# Side chains at the interface of a minibinder and a lipocalin-like protein

The target is a lipocalin-like domain-containing protein from Bacteroidota, or possibly one domain of it.

Target sequence: MKKLLIAIAVVGLMYSCGGSSQKPQEEPKADSTLIADTHNARTSLDYMGSYTGKLPTASGEGMNITIELGDSTFVKKTQYVGKKETFEEKGKYSWNNEGNTVILDGIKDAPSKYFVGENTLTQLDMEGNRITGDMAELYVLKKQ

Starting 64-residue minibinder: SKEEALKELKAIDPELGYYIMRPLRKANTVESYKKAVELLKDFEDPKFDSVIEKFEEIVEEMEQ

Backbone model:
Amino acid sequence: MKKLLIAIAVVGLMYSCGGSSQKPQEEPKADSTLIADTHNARTSLDYMGSYTGKLPTASGEGMNITIELGDSTFVKKTQYVGKKETFEEKGKYSWNNEGNTVILDGIKDAPSKYFVGENTLTQLDMEGNRITGDMAELYVLKKQ
Amino acid sequence: SKEEALKELKAIDPELGYYIMRPLRKANTVESYKKAVELLKDFEDPKFDSVIEKFEEIVEEMEQ
Repeated sequence: MKKLLIAIAVVGLMYSCGGSSQKPQEEPKADSTLIADTHNARTSLDYMGSYTGKLPTASGEGMNITIELGDSTFVKKTQYVGKKETFEEKGKYSWNNEGNTVILDGIKDAPSKYFVGENTLTQLDMEGNRITGDMAELYVLKKQ
Repeated sequence: SKEEALKELKAIDPELGYYIMRPLRKANTVESYKKAVELLKDFEDPKFDSVIEKFEEIVEEMEQ
């Protein structure tokens, strides 16, 4: 009895394991439910961590940006390509009302808003809109 | 004036303007303006010429 249960479970799980990679599944509709209620980056994404990107600048050849998001704190480091100076800003961040954009507190008159995607931060303009045009993709920082 | 120069710099490059403005807000010293001039000159970009002139005028006034 016990050995048979184990054997049946193992064999069934083997097929299920194959199927459990299942691919796919359908993950039980849970994803759909989450989407219907309160899905946003703040509640649903693993947003804490370190993000890097090379972003366009009006001067020089661009800038390398690293943003580290902690529990409620950030560290942003910026270095213009080919320059030895590194600029660092630290502070707290907050979320917009929709829970999809982080706002780095204490930065004024410069870009401070980042749309949070899956393993990405996208720099927004100062009014919170996406930067558009041929270079729009260059404003994405990727999680390391 | 400092405010005019910073406004002009931010119109050219907002991030660089923000980073240069921070030390000037904390310590309005000759050394702060000279460092800003040095940094901007290193870009070798004519867009900064007017800002550099304004900062150099401020340095000149402070050194009397």

The site combines the target's strand residues M63, T78, Y80, F87 and E89 with its loop stretches T57–G60, K83–E85 and I107–P111. Every structure and outcome here is computed, and none is measured. Each mutant is made from, and compared with, the best design so far, called the template. Residues below belong to the binder unless marked as the target's.

## 1. K47V

Problem: Does helix 4 need its lysine?

Solution: K47V is predicted to be harmless but no help, so the template stays. K47 hydrogen-bonds to the backbone of target A58, whereas valine only grazes target S59. That bond appears dispensable.

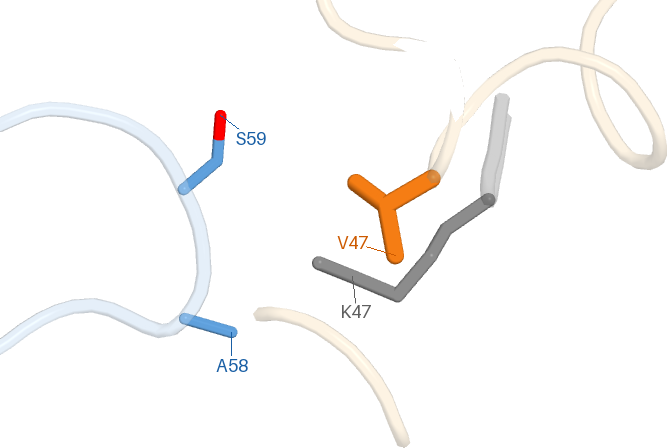
K47V beside target A58 and S59, with the old side chain gray, the new one orange and target residues blue. These views use one predicted model apiece and draw its polar contacts as dashes; some don't hold up in repeat predictions, and the text doesn't count them.

## 2. D13P and L16F

Problem: What happens with proline in the loop before helix 2 and phenylalanine within that helix?

Solution: D13P with L16F is a large predicted loss. In the template, D13 and the backbone of L16 hydrogen-bond to target Y80, and the leucine packs against it. The mutant cannot be placed reliably, and neither change can be blamed alone.

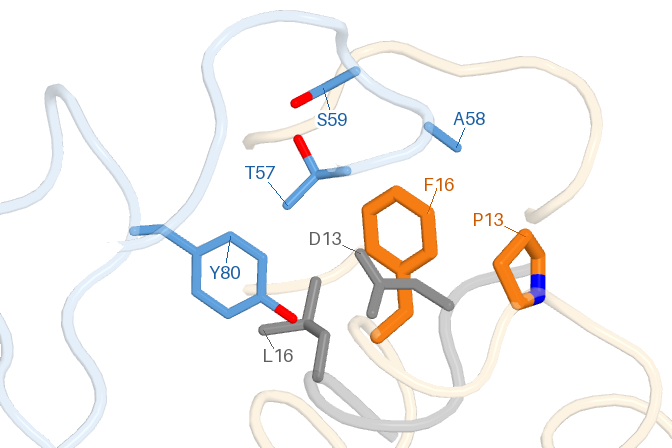
D13P and L16F near target T57, A58, S59 and Y80.

## 3. D42V and F43D

Problem: Can helix 3 shift its aspartate along and take a valine?

Solution: D42V with F43D ranks far worse. The template's D42 forms a salt bridge with target K83, while F43 lies against target S59, G60, Y80 and K83. Burying a charge in the ring's place may be costly, but the changes come together and the mutant's pose is uncertain.

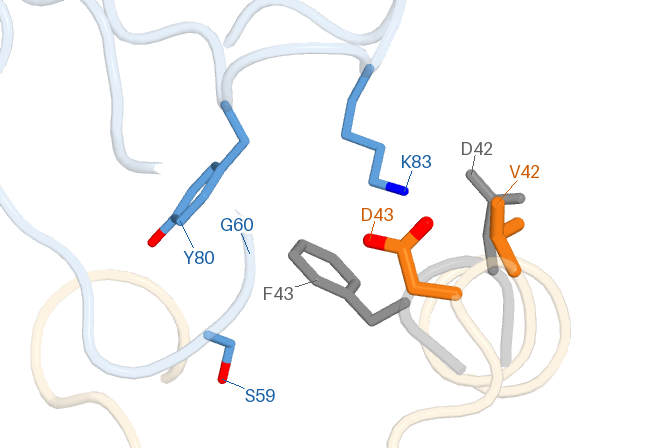
D42V and F43D overlaid on the template's pose, with target S59, G60, Y80 and K83.

## 4. E15N and Y19P

Problem: How does helix 2 respond to asparagine and proline?

Solution: E15N with Y19P is predicted to diminish binding sharply. Beforehand, E15 touches target M63 and P111 and pairs with target K76, while Y19 contacts target T78 and F87. No dependable pose emerges afterward. Proline may disrupt the helix, though its effect is not isolated.

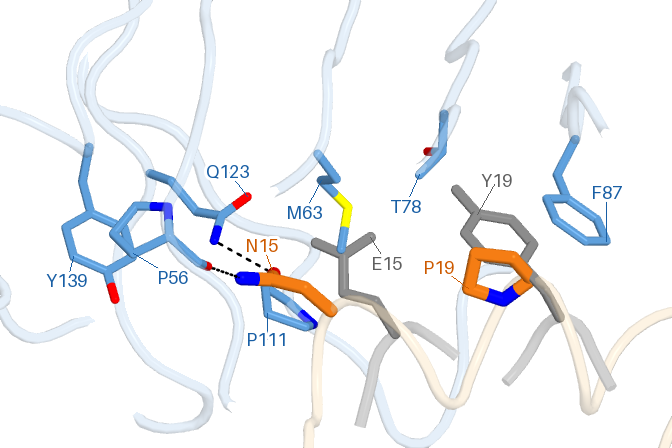
E15N and Y19P among target M63, T78, F87 and P111.

## 5. L16A and D42Y

Problem: What if one side chain shrinks while another grows?

Solution: The L16A, D42Y mutant is expected to be a much weaker binder. It alters residues that meet target Y80 and K83, respectively, and its placement is too uncertain to show which matters more.

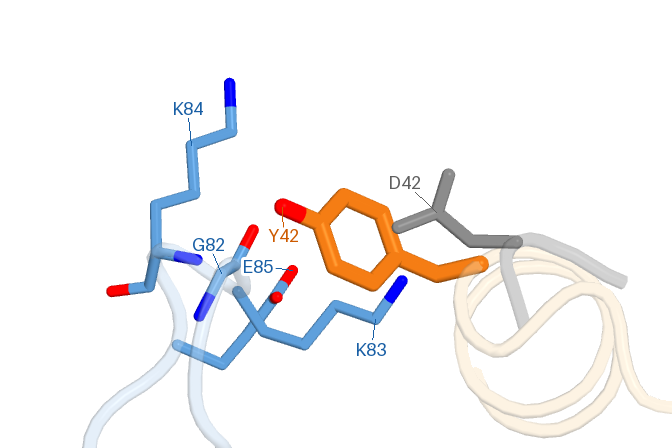
D42Y overlaid on the template's pose, near target K83, K84 and E85.

## 6. Y19Q and F43E

Problem: Can flexible polar side chains replace two rings?

Solution: Y19Q with F43E is predicted to be very harmful. The template's rings cover target T78, F87 and Y80, among others, and the mutant finds no convincing pose. Lost packing at either position is a plausible cause.

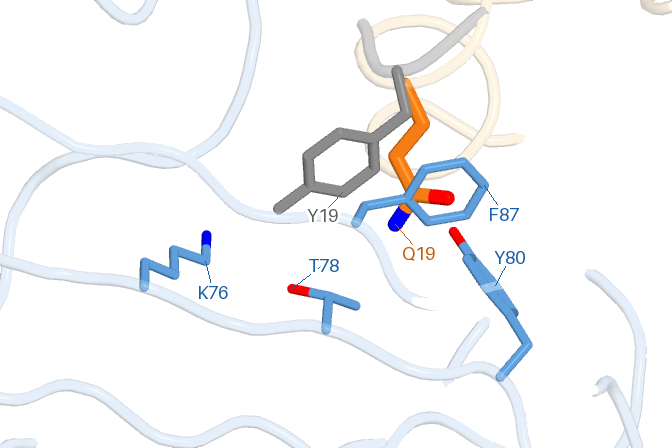
Y19Q overlaid on the template's pose, with target T78, Y80 and F87.

## 7. F43Y

Problem: What does a hydroxyl on F43 do?

Solution: F43Y ranks about the same and is not kept. Tyrosine still packs against target Y80 and K83, though no longer against target S59 and G60. Retaining a ring here may be enough.

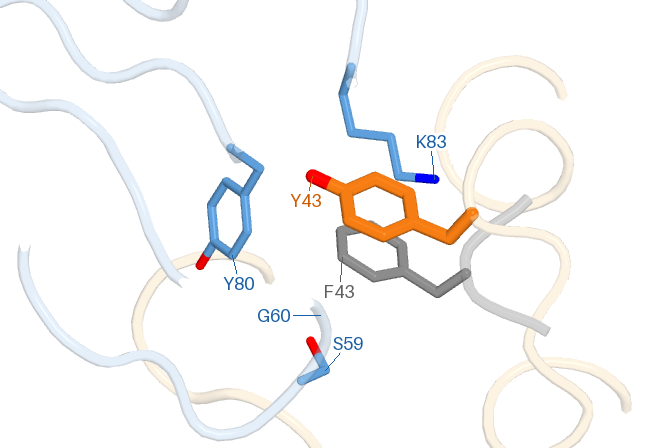
F43Y beside target S59, G60, Y80 and K83.

## 8. D13Y

Problem: How does tyrosine fare in place of the loop aspartate?

Solution: D13Y brings a large predicted loss. Aspartate hydrogen-bonds to target Y80, while the tyrosine mutant has no trustworthy pose. Together with the proline mutant, this suggests a preference for a small polar side chain.

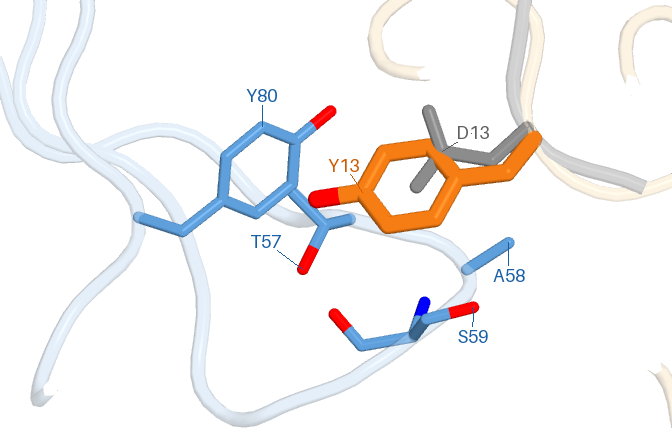
D13Y overlaid on the template's pose, near target A58, S59 and Y80.

## 9. E15Q

Problem: Does position 15 need a charge?

Solution: E15Q is predicted to be neutral, leaving the template unchanged. Glutamine keeps the packing against target M63 and P111, and a hydrogen bond replaces the salt bridge to target K76. The charge seems optional.

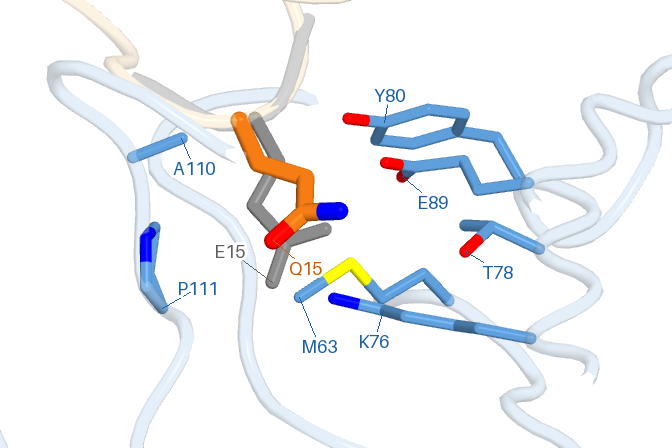
E15Q with target M63, K76 and P111.

## 10. Y19H

Problem: What does a smaller ring do at position 19?

Solution: Y19H is predicted to boost binding greatly, and this mutant becomes the template. Histidine gives up tyrosine's hydrogen bond to target T78, keeps packing against target T78 and F87, and adds target Y80. A compact ring may fit these strands better. The gain comes despite lost salt bridges from R22 to target E89 and from D42 to target K83.

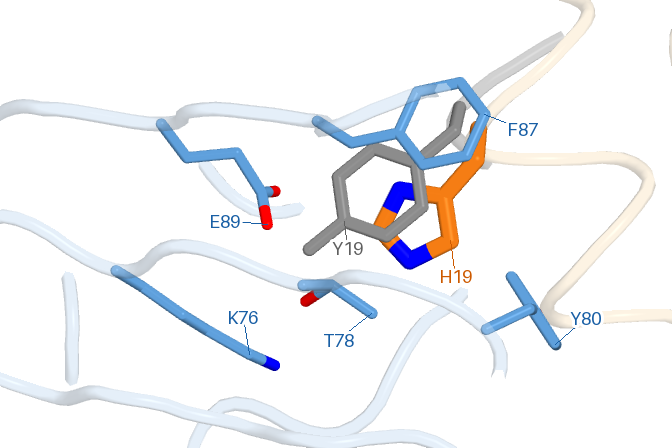
Y19H beside target T78, Y80 and F87.

## 11. F48T

Problem: Can threonine stand in for the phenylalanine of helix 4?

Solution: F48T ranks far worse. F48 rests against target S59, but threonine makes no lasting contact. D13 also loses contacts with target A58 and S59, so the large ring may help seat the binder against this loop.

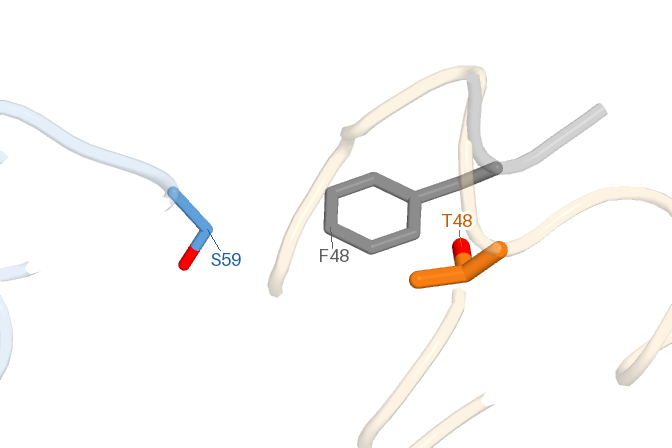
F48T near target S59.

## 12. L16V

Problem: Are leucine and valine interchangeable in helix 2?

Solution: L16V is expected to give a much weaker binder. Both residues pack against target Y80 and hydrogen-bond to it through the backbone, so these contacts do not explain the loss. Elsewhere, Y18 loses its hydrogen bond to target E89, perhaps because the shorter, beta-branched valine shifts the helix.

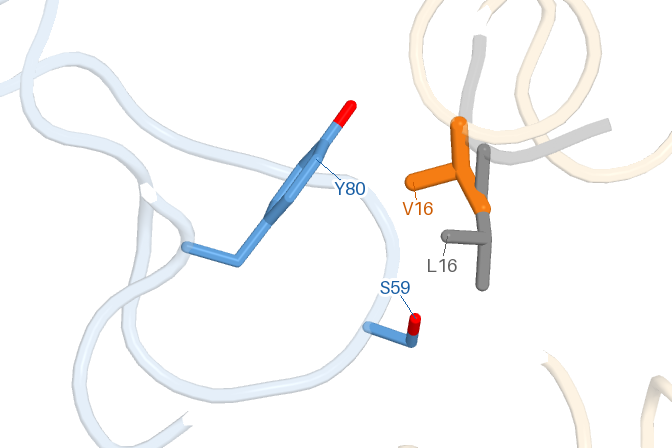
L16V beside target S59 and Y80.

## 13. E15I and P23M

Problem: What follows when helix 2 takes isoleucine and methionine?

Solution: E15I with P23M is a predicted gain, and both enter the template. Like glutamate, I15 packs against target M63 and P111, nonpolar partners that may suit it better. Position 23 has no stable target contact before or after, though removing proline could steady the helix. Either change may be responsible.

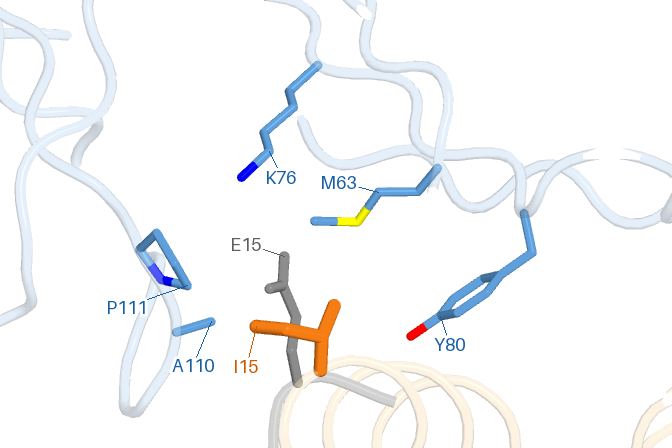
E15I with target M63, K76 and P111.

## 14. I12N and E38D

Problem: What about a more polar residue in helix 1 and a shorter acid in helix 3?

Solution: I12N with E38D leaves predicted binding about level, and neither is kept. I12's faint contact with target A58 and S59 disappears, as does E38's salt bridge to target K84. Both seem peripheral.

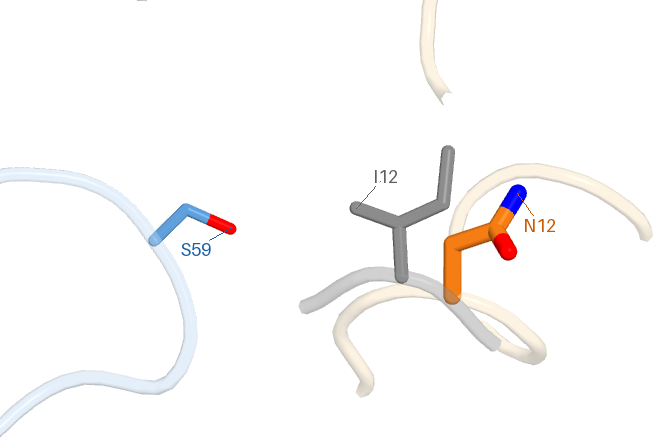
I12N near target S59.

## 15. I15Y

Problem: Does an aromatic ring suit position 15?

Solution: I15Y is predicted to be harmful. Tyrosine keeps the packing against target M63 and P111 and adds a hydrogen bond to target Q123, so the contacts leave the loss unexplained.

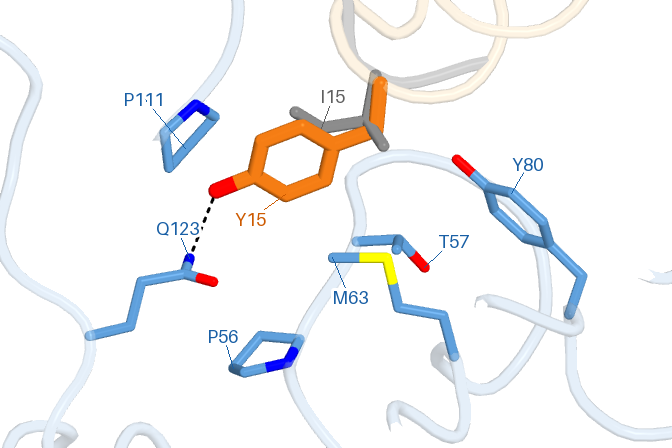
I15Y among target M63, P111 and Q123.

## 16. L39I

Problem: Does moving a side chain's branch point matter in helix 3?

Solution: L39I is predicted to be helpful and joins the template. Leucine touches target K83, whereas isoleucine meets target E85 and F87, possibly a better nonpolar fit against that ring. Nearby, D42 trades its salt bridge and backbone hydrogen bond with target K83 for a hydrogen bond to the backbone of target K84.

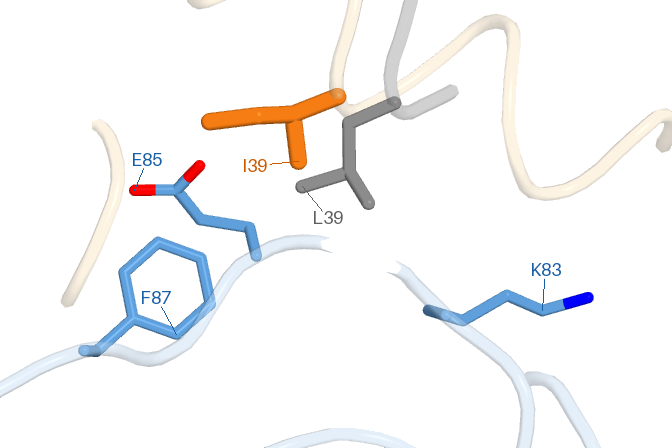
L39I with target K83, E85 and F87.

## 17. D42I

Problem: Can position 42 be nonpolar?

Solution: D42I ranks worse. Isoleucine preserves packing against target K83 and K84, but its side chain cannot hydrogen-bond to the latter's backbone, which may account for the loss.

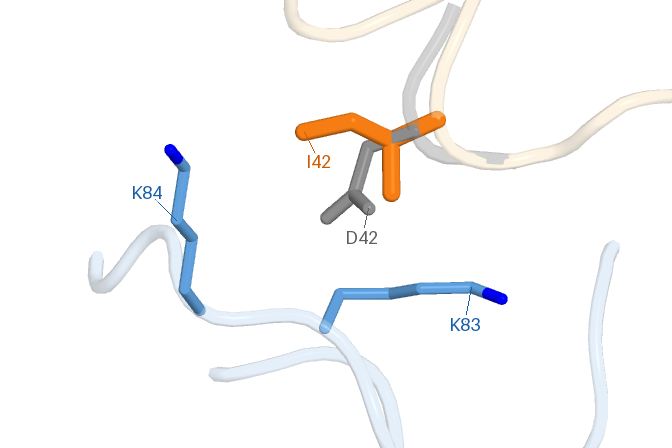
D42I beside target K83 and K84.

## What this target wants

The best design is mutant 16, which carries E15I, Y19H, P23M and L39I. It ranks far better than the start and has a confidently predicted interface.

Final sequence: SKEEALKELKAIDPILGYHIMRMLRKANTVESYKKAVEILKDFEDPKFDSVIEKFEEIVEEMEQ

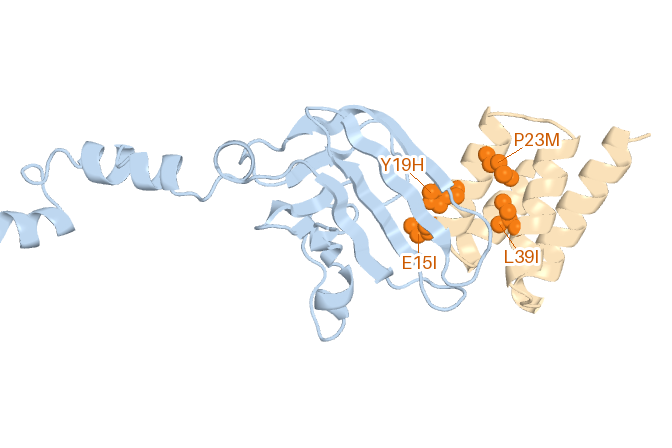
The final complex, with the target pale blue, the binder pale orange and side chains that differ from the start as orange spheres.

The predictions favor surrounding target Y80 with a small polar D13, a leucine at 16 and an aromatic ring at 43. They favor histidine at 19 and isoleucine at 39 against target F87, phenylalanine at 48 against target S59, and aspartate at 42 beside target K83 and K84. Isoleucine at 15, facing target M63 and P111, is favored in combination with M23.

They disfavor tyrosine at 13 or 15, valine at 16, isoleucine at 42 and threonine at 48. Proline at 13 or 19 and acids at 43 also look risky, although they appear only in paired changes. Overall, side-chain fit seems a better guide to predicted binding here than extra salt bridges or hydrogen bonds.